# Reshaping a nanobody against TnpV

The target is the TnpV protein from Bacillota: MELNFIKCGDYYVPDIKLKETNIRLGKWGRMRKEYLRLAQPITFSEMVLSETLYEHCAEIEETAKKRLEIIIPQLAKAYGVTEQLKAENQIEWVRQMNACVAQAEETIKGELIYC

The starting nanobody, numbered sequentially along its chain: EVQLVESGGGLVQPGGSLRLSCAASGRTYDINAMAWYRQAPGKGRELVAGILVYGLTNYADSVKGRFTISRDNAKNTLYLQMNSLRPEDTAVYYCAASTNDDSSYLDFREEEFDYWGQGTLVTVSS

Computed backbone of the complex, before any changes:
């Protein structure tokens, strides 16, 4: 599966058309949309005018979710966050698992959101 | 809003298997966690298994090794495969979903789930 990366720009567009798109996106798609709006306004404007903004952000949303499903178990394995830990101390397991999730999410931001 | 519809309950003999399904519709892109809960007659509702949108799972000790939770994101459907069923598994099984964006620290507490199905009855009896 290939990801298309969009380069940065400097321009802004009106917010009116974007409210309907927010209703249908999850947090990653909304985060990508806001980044494009603020940091890449020419690209953002082109996508709004060509009516491809939602499709792009939805694709980013799905890709982020799929990559997190892969990355998080890999981090848990690497840090020893195991079923034995969960059985012995579920609160600590949740804390360590949330740390793995946080680290994986920072990776996704760099790879898919803020680029 | 999210709507949840369970199916797959029924009568089964001890040692048997059932597969529960929960179809989600509406605002499914915002679902961050889903779970199966069950309530036996005269008892409180308890977590059976939960799954995060990222695939992390948690099981009640009483069902570990026998039950498997899974989610098909393309179909927006949650599953519970129940094997080696016992009479004590008899209960109404509920599907639940959470859209809380601030759920990276989930222990699958019942109050975290905003959307619930109507339940499907599973009876394990000879």

All structures and binding outcomes here are computer predictions, not measurements.

## L56F

What happens when the binder's Leu56, in CDR2, becomes phenylalanine?

The variant is predicted to bind worse. Leu56 rests against the target's Ile72 and Met97, whereas with phenylalanine the nanobody has no reliable placement. A plain aromatic ring may fit this nonpolar patch less well. The starting design remains the incumbent.

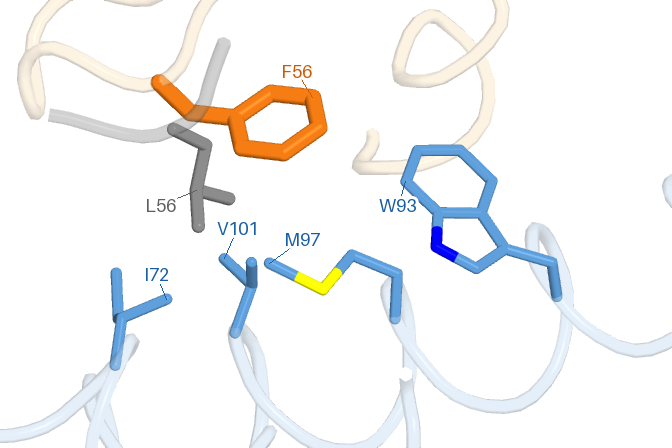
L56F, with the old side chain gray, the new one orange, and target Ile72, Trp93, Met97 and Val101 blue. The close-ups each come from a single predicted structure, whose polar contacts are dashed; the text goes by what most predictions agree on, which may be fewer bonds.

## N32Q

How does lengthening CDR1's Asn32 to glutamine affect the design?

The swap is predicted to strengthen binding. Asn32 has no consistent partner, but Gln32 lies against the target's Lys27, probably thanks to its extra methylene. The binder's Leu106 also gains a backbone hydrogen bond to target Asn98. This variant becomes the incumbent.

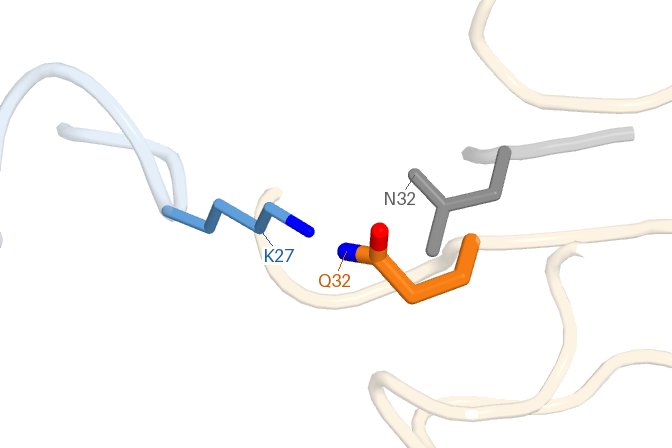
N32Q beside target Lys27.

## Y29F

What follows from removing the hydroxyl of Tyr29 in CDR1?

Predicted affinity is lower. Tyr29 contacts the target's Ile23, Arg24 and Leu25 and hydrogen-bonds to the Arg24 backbone. Phenylalanine keeps only the packing against Arg24, and the binder's Leu106 loses its bond to target Asn98. The hydroxyl seems to hold the ring in place, and Tyr29 stays.

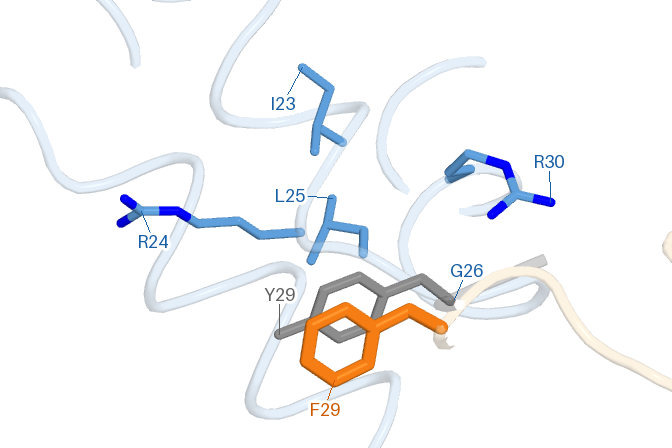
Y29F with target Ile23, Arg24 and Leu25.

## L56F alongside Gln32

How does phenylalanine at CDR2 position 56 fare now that the binder carries Gln32?

It is again predicted to weaken binding. Leucine's fit against target Ile72 and Met97 gives way to an uncertain binding arrangement, so the CDR1 change does not rescue this swap. The incumbent stands.

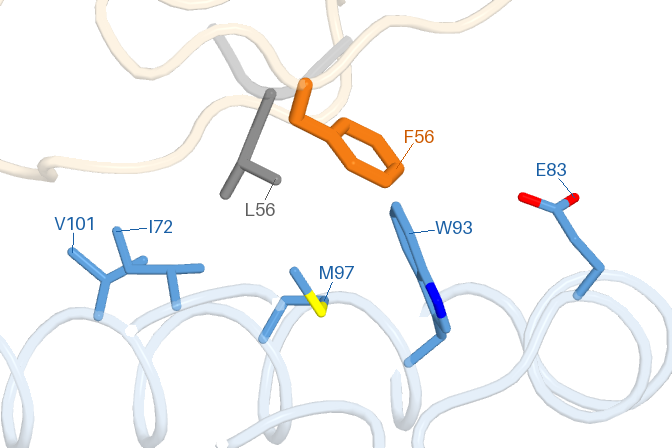
L56F among target Ile72, Trp93, Met97 and Val101.

## Y54E

What if glutamate replaces Tyr54 in CDR2?

Predicted affinity is far lower. Tyr54 nestles against the target's Leu68, Ile72, Val101 and Glu105, with hydrogen bonds to Trp28 and Glu105. The variant cannot be placed with confidence. Glutamate plausibly sacrifices the ring's packing while bringing negative charge into a largely nonpolar site beside another acid. Tyr54 is retained.

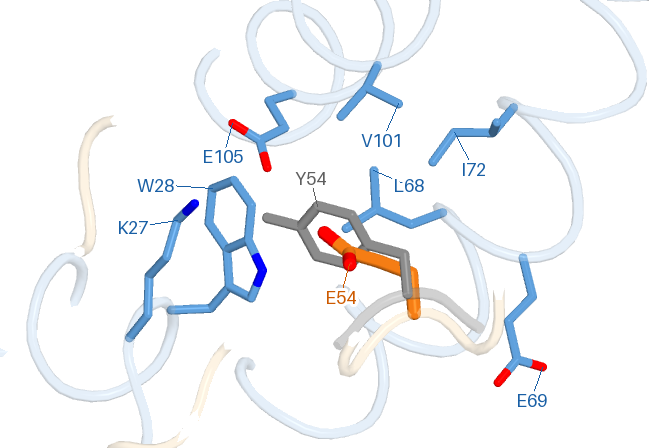
Y54E surrounded by target Trp28, Leu68, Ile72, Val101 and Glu105.

## Y105R

What does arginine do in place of the binder's Tyr105, in CDR3?

This variant is predicted to bind far better. Both side chains lean on target Asn98, while the binder's Leu106 gains contact with target Val94. That hardly explains so large a gain, though attraction to the target's nearby Glu105 might contribute. Arg105 is carried forward.

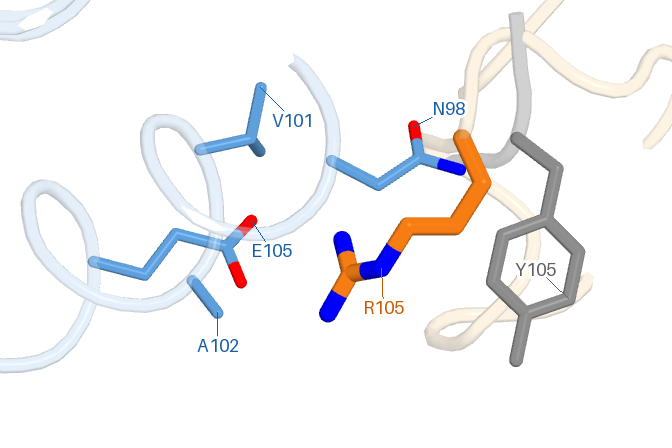
Y105R near target Asn98, Val101, Ala102 and Glu105.

## R27N/D101W

What comes of pairing asparagine at CDR1 position 27 with tryptophan at CDR3 position 101?

The pair is predicted to be very harmful. The binder's Arg27 only grazes target Ile23, but its Asp101 forms a salt bridge with target Arg30 and meets target Lys27 through packing and a backbone hydrogen bond. No dependable complex emerges for the variant. Losing Asp101 is the likelier cause, although this variant cannot separate the swaps. Neither is kept.

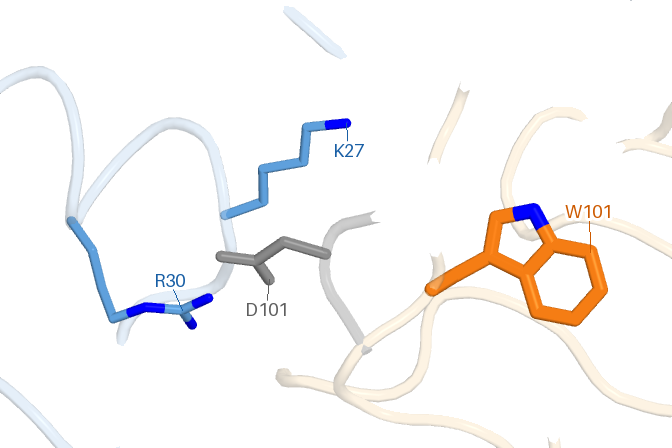
D101W, overlaid on the earlier design's pose, with target Lys27 and Arg30.

## R105T/L106D

Suppose CDR3's Arg105 becomes threonine and Leu106 becomes aspartate: what then?

Binding is predicted to weaken sharply. In the incumbent, Arg105 touches target Asn98, while Leu106 covers the target's Trp93, Val94 and Met97 and makes a backbone hydrogen bond to Asn98. The variant's position on the target is unresolved. A carboxylate probably suits that greasy surface poorly, but losing arginine may also matter. Both swaps are dropped.

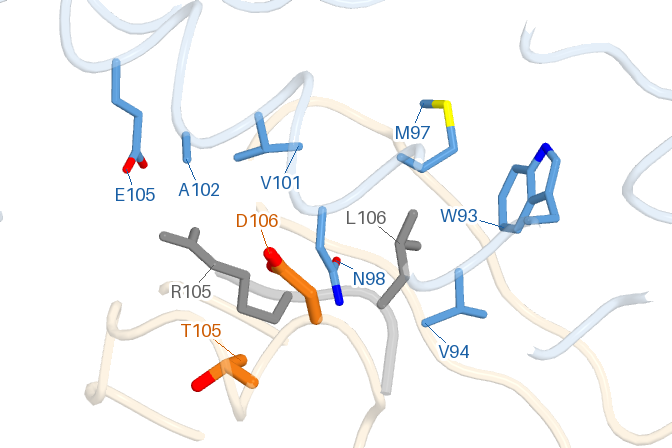
R105T/L106D, superposed on the earlier design's pose, with target Trp93, Val94, Met97 and Asn98.

## R27H

How does the design respond to histidine in place of CDR1's Arg27?

The swap is predicted to be harmless, leaving binding about the same. Either residue merely brushes target Ile23, which suggests a peripheral position. The binder's Leu106 loses contact with target Val94 at no evident cost. With nothing gained, the incumbent keeps Arg27.

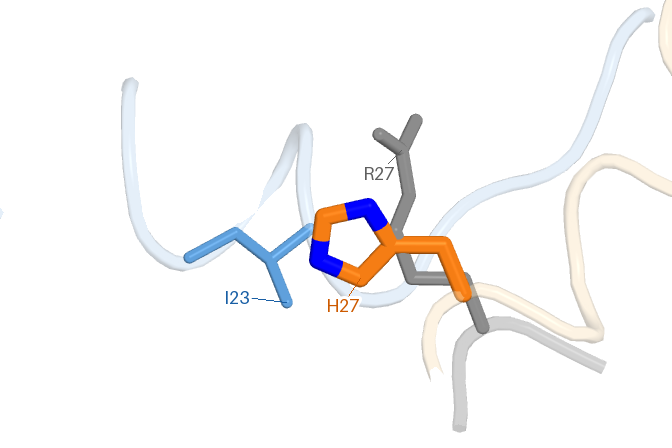
R27H next to target Ile23.

## L56Y/S104T

What is the effect of tyrosine at CDR2 position 56 together with threonine at CDR3 position 104?

Predicted affinity is far higher. Tyr56 preserves leucine's contacts with target Ile72 and Met97 and also reaches Trp93. Ser104 only skims the target's Lys27, Val101 and Glu105, whereas Thr104 hydrogen-bonds to Glu105.

Elsewhere, the binder's Thr57 gains a hydrogen bond to target Lys86, framework Lys64 bonds to that residue's backbone, and binder Asn58 settles against target Val94. The binder's Tyr54 gives up its bond to target Trp28. Neither swap can be credited alone, and both enter the new incumbent.

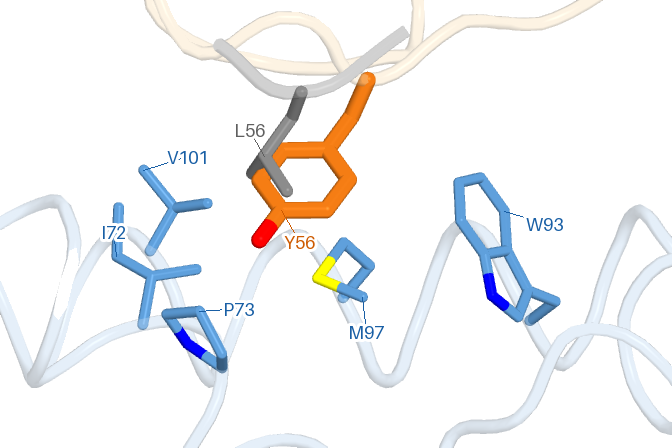
L56Y with target Ile72, Pro73, Trp93 and Met97.

## Y56F

What changes when CDR2's Tyr56 loses its hydroxyl?

The variant is predicted to bind far worse. Phe56 still meets target Ile72 and Met97 but trades Trp93 for Pro73, and the new contacts of binder Thr57, Asn58 and Lys64 disappear. Since tyrosine fits, bulk alone cannot explain phenylalanine's repeated losses. The hydroxyl may orient the ring and its loop, though no hydrogen-bond partner is evident. Tyr56 stays.

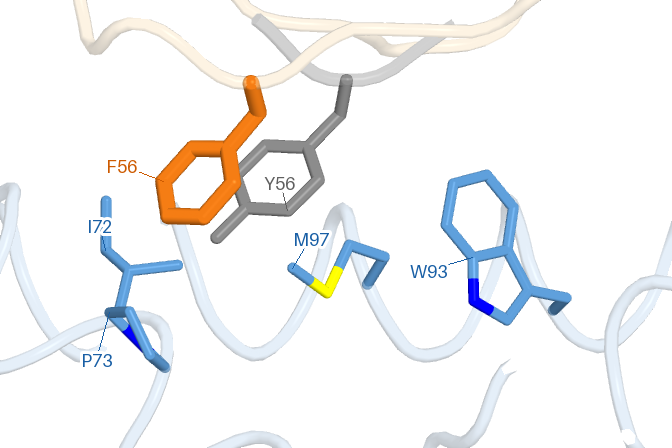
Y56F amid target Ile72, Pro73, Trp93 and Met97.

## R27S/D107S

How do serines at CDR1's Arg27 and CDR3's Asp107 perform?

Together they are predicted to weaken binding greatly. Arg27 now sits near the target's similarly charged Arg30, and Asp107 hydrogen-bonds to target Asn98. The variant yields no trustworthy pose. Losing that bond may outweigh any relief from repulsion, but neither swap is tested alone. The incumbent is unchanged.

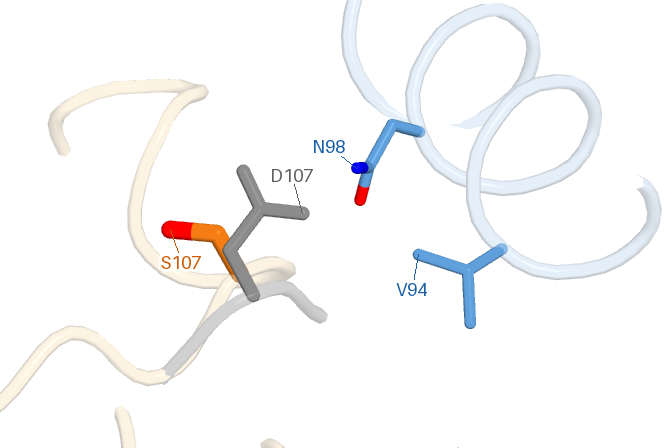
D107S, laid over the earlier design's pose, with target Val94 and Asn98.

## D101F

What if CDR3's Asp101 alone changes, to phenylalanine?

This swap is predicted to be very harmful. Aspartate engages the target's Lys27 and Arg30, whereas the variant finds no convincing placement. Phenylalanine cannot replace the salt bridge to Arg30, so this basic patch appears to prefer a small acid, consistent with the earlier tryptophan variant. Asp101 is kept.

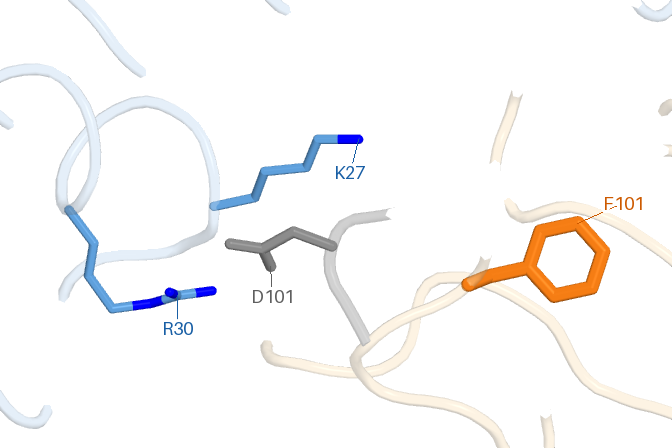
D101F, mapped onto the earlier design's pose, with target Lys27 and Arg30.

## Y54I

How does isoleucine compare with tyrosine at CDR2 position 54?

Its predicted affinity is far lower. Tyr54 spans the target's Leu68, Ile72, Val101 and Glu105 and hydrogen-bonds to Glu105, while Ile54 reaches only Val101. Binder Thr104 gains packing against target Glu105, but binder Tyr29 and Tyr56 lose hold of target Ile23 and Trp93, respectively. With glutamate also disfavored, the site seems to need tyrosine's combination of ring and polar tip. The incumbent holds.

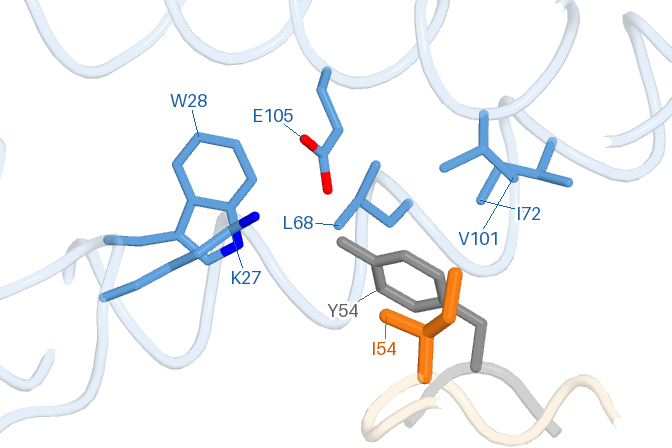
Y54I facing target Leu68, Ile72, Val101 and Glu105.

## T104Y

What results from enlarging CDR3's Thr104 to tyrosine?

The variant is predicted to bind worse. Threonine's hydrogen bond to target Glu105 is lost, and tyrosine finds no lasting contact. The binder's Tyr29 also loses its contacts with target Ile23 and Leu25, perhaps because the larger ring shifts the nanobody. Thr104 remains.

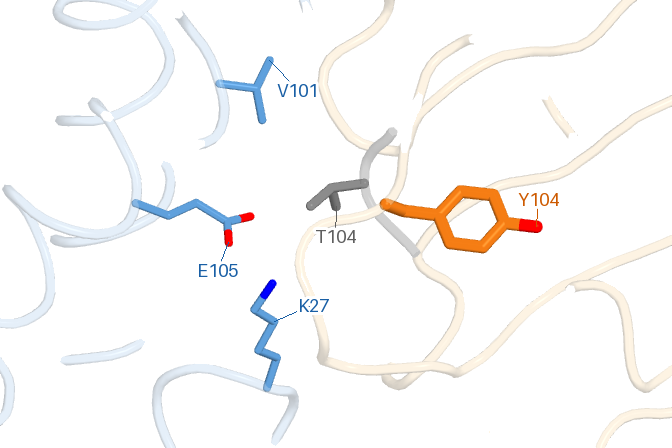
T104Y near target Lys27, Val101 and Glu105.

## The design with N32Q/L56Y/S104T/Y105R

The best design overall has a confidently modelled interface and is predicted to bind far better than the start.

Its sequence: EVQLVESGGGLVQPGGSLRLSCAASGRTYDIQAMAWYRQAPGKGRELVAGILVYGYTNYADSVKGRFTISRDNAKNTLYLQMNSLRPEDTAVYYCAASTNDDSTRLDFREEEFDYWGQGTLVTVSS

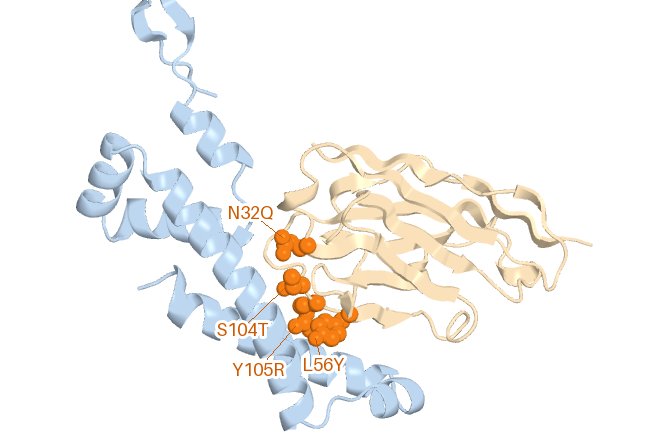
The whole final complex, with the target pale blue, the binder pale orange and the side chains changed from the start as orange spheres.

## What TnpV wants from a binder

The predictions favor tyrosines at binder positions 29, 54 and 56. Tyr29 lies along target Ile23 to Leu25, Tyr54 joins nonpolar packing to a hydrogen bond with target Glu105, and Tyr56 shares the target's Trp93 and Met97 with the binder's hydrophobic Leu106.

Around these, they favor binder Asp101 opposite target Arg30, Gln32 reaching target Lys27, and arginine over tyrosine at binder position 105. A compact hydrogen-bonding residue suits position 104, and Asp107 appears worth keeping, on evidence from a paired swap. The binder's Asp30 also forms a salt bridge with target Arg30 but is untested, while binder position 27 tolerates histidine.

The predictions argue against phenylalanine at binder positions 29 and 56, glutamate or isoleucine at 54, aromatic rings at 101 and 104, and probably an acid at 106.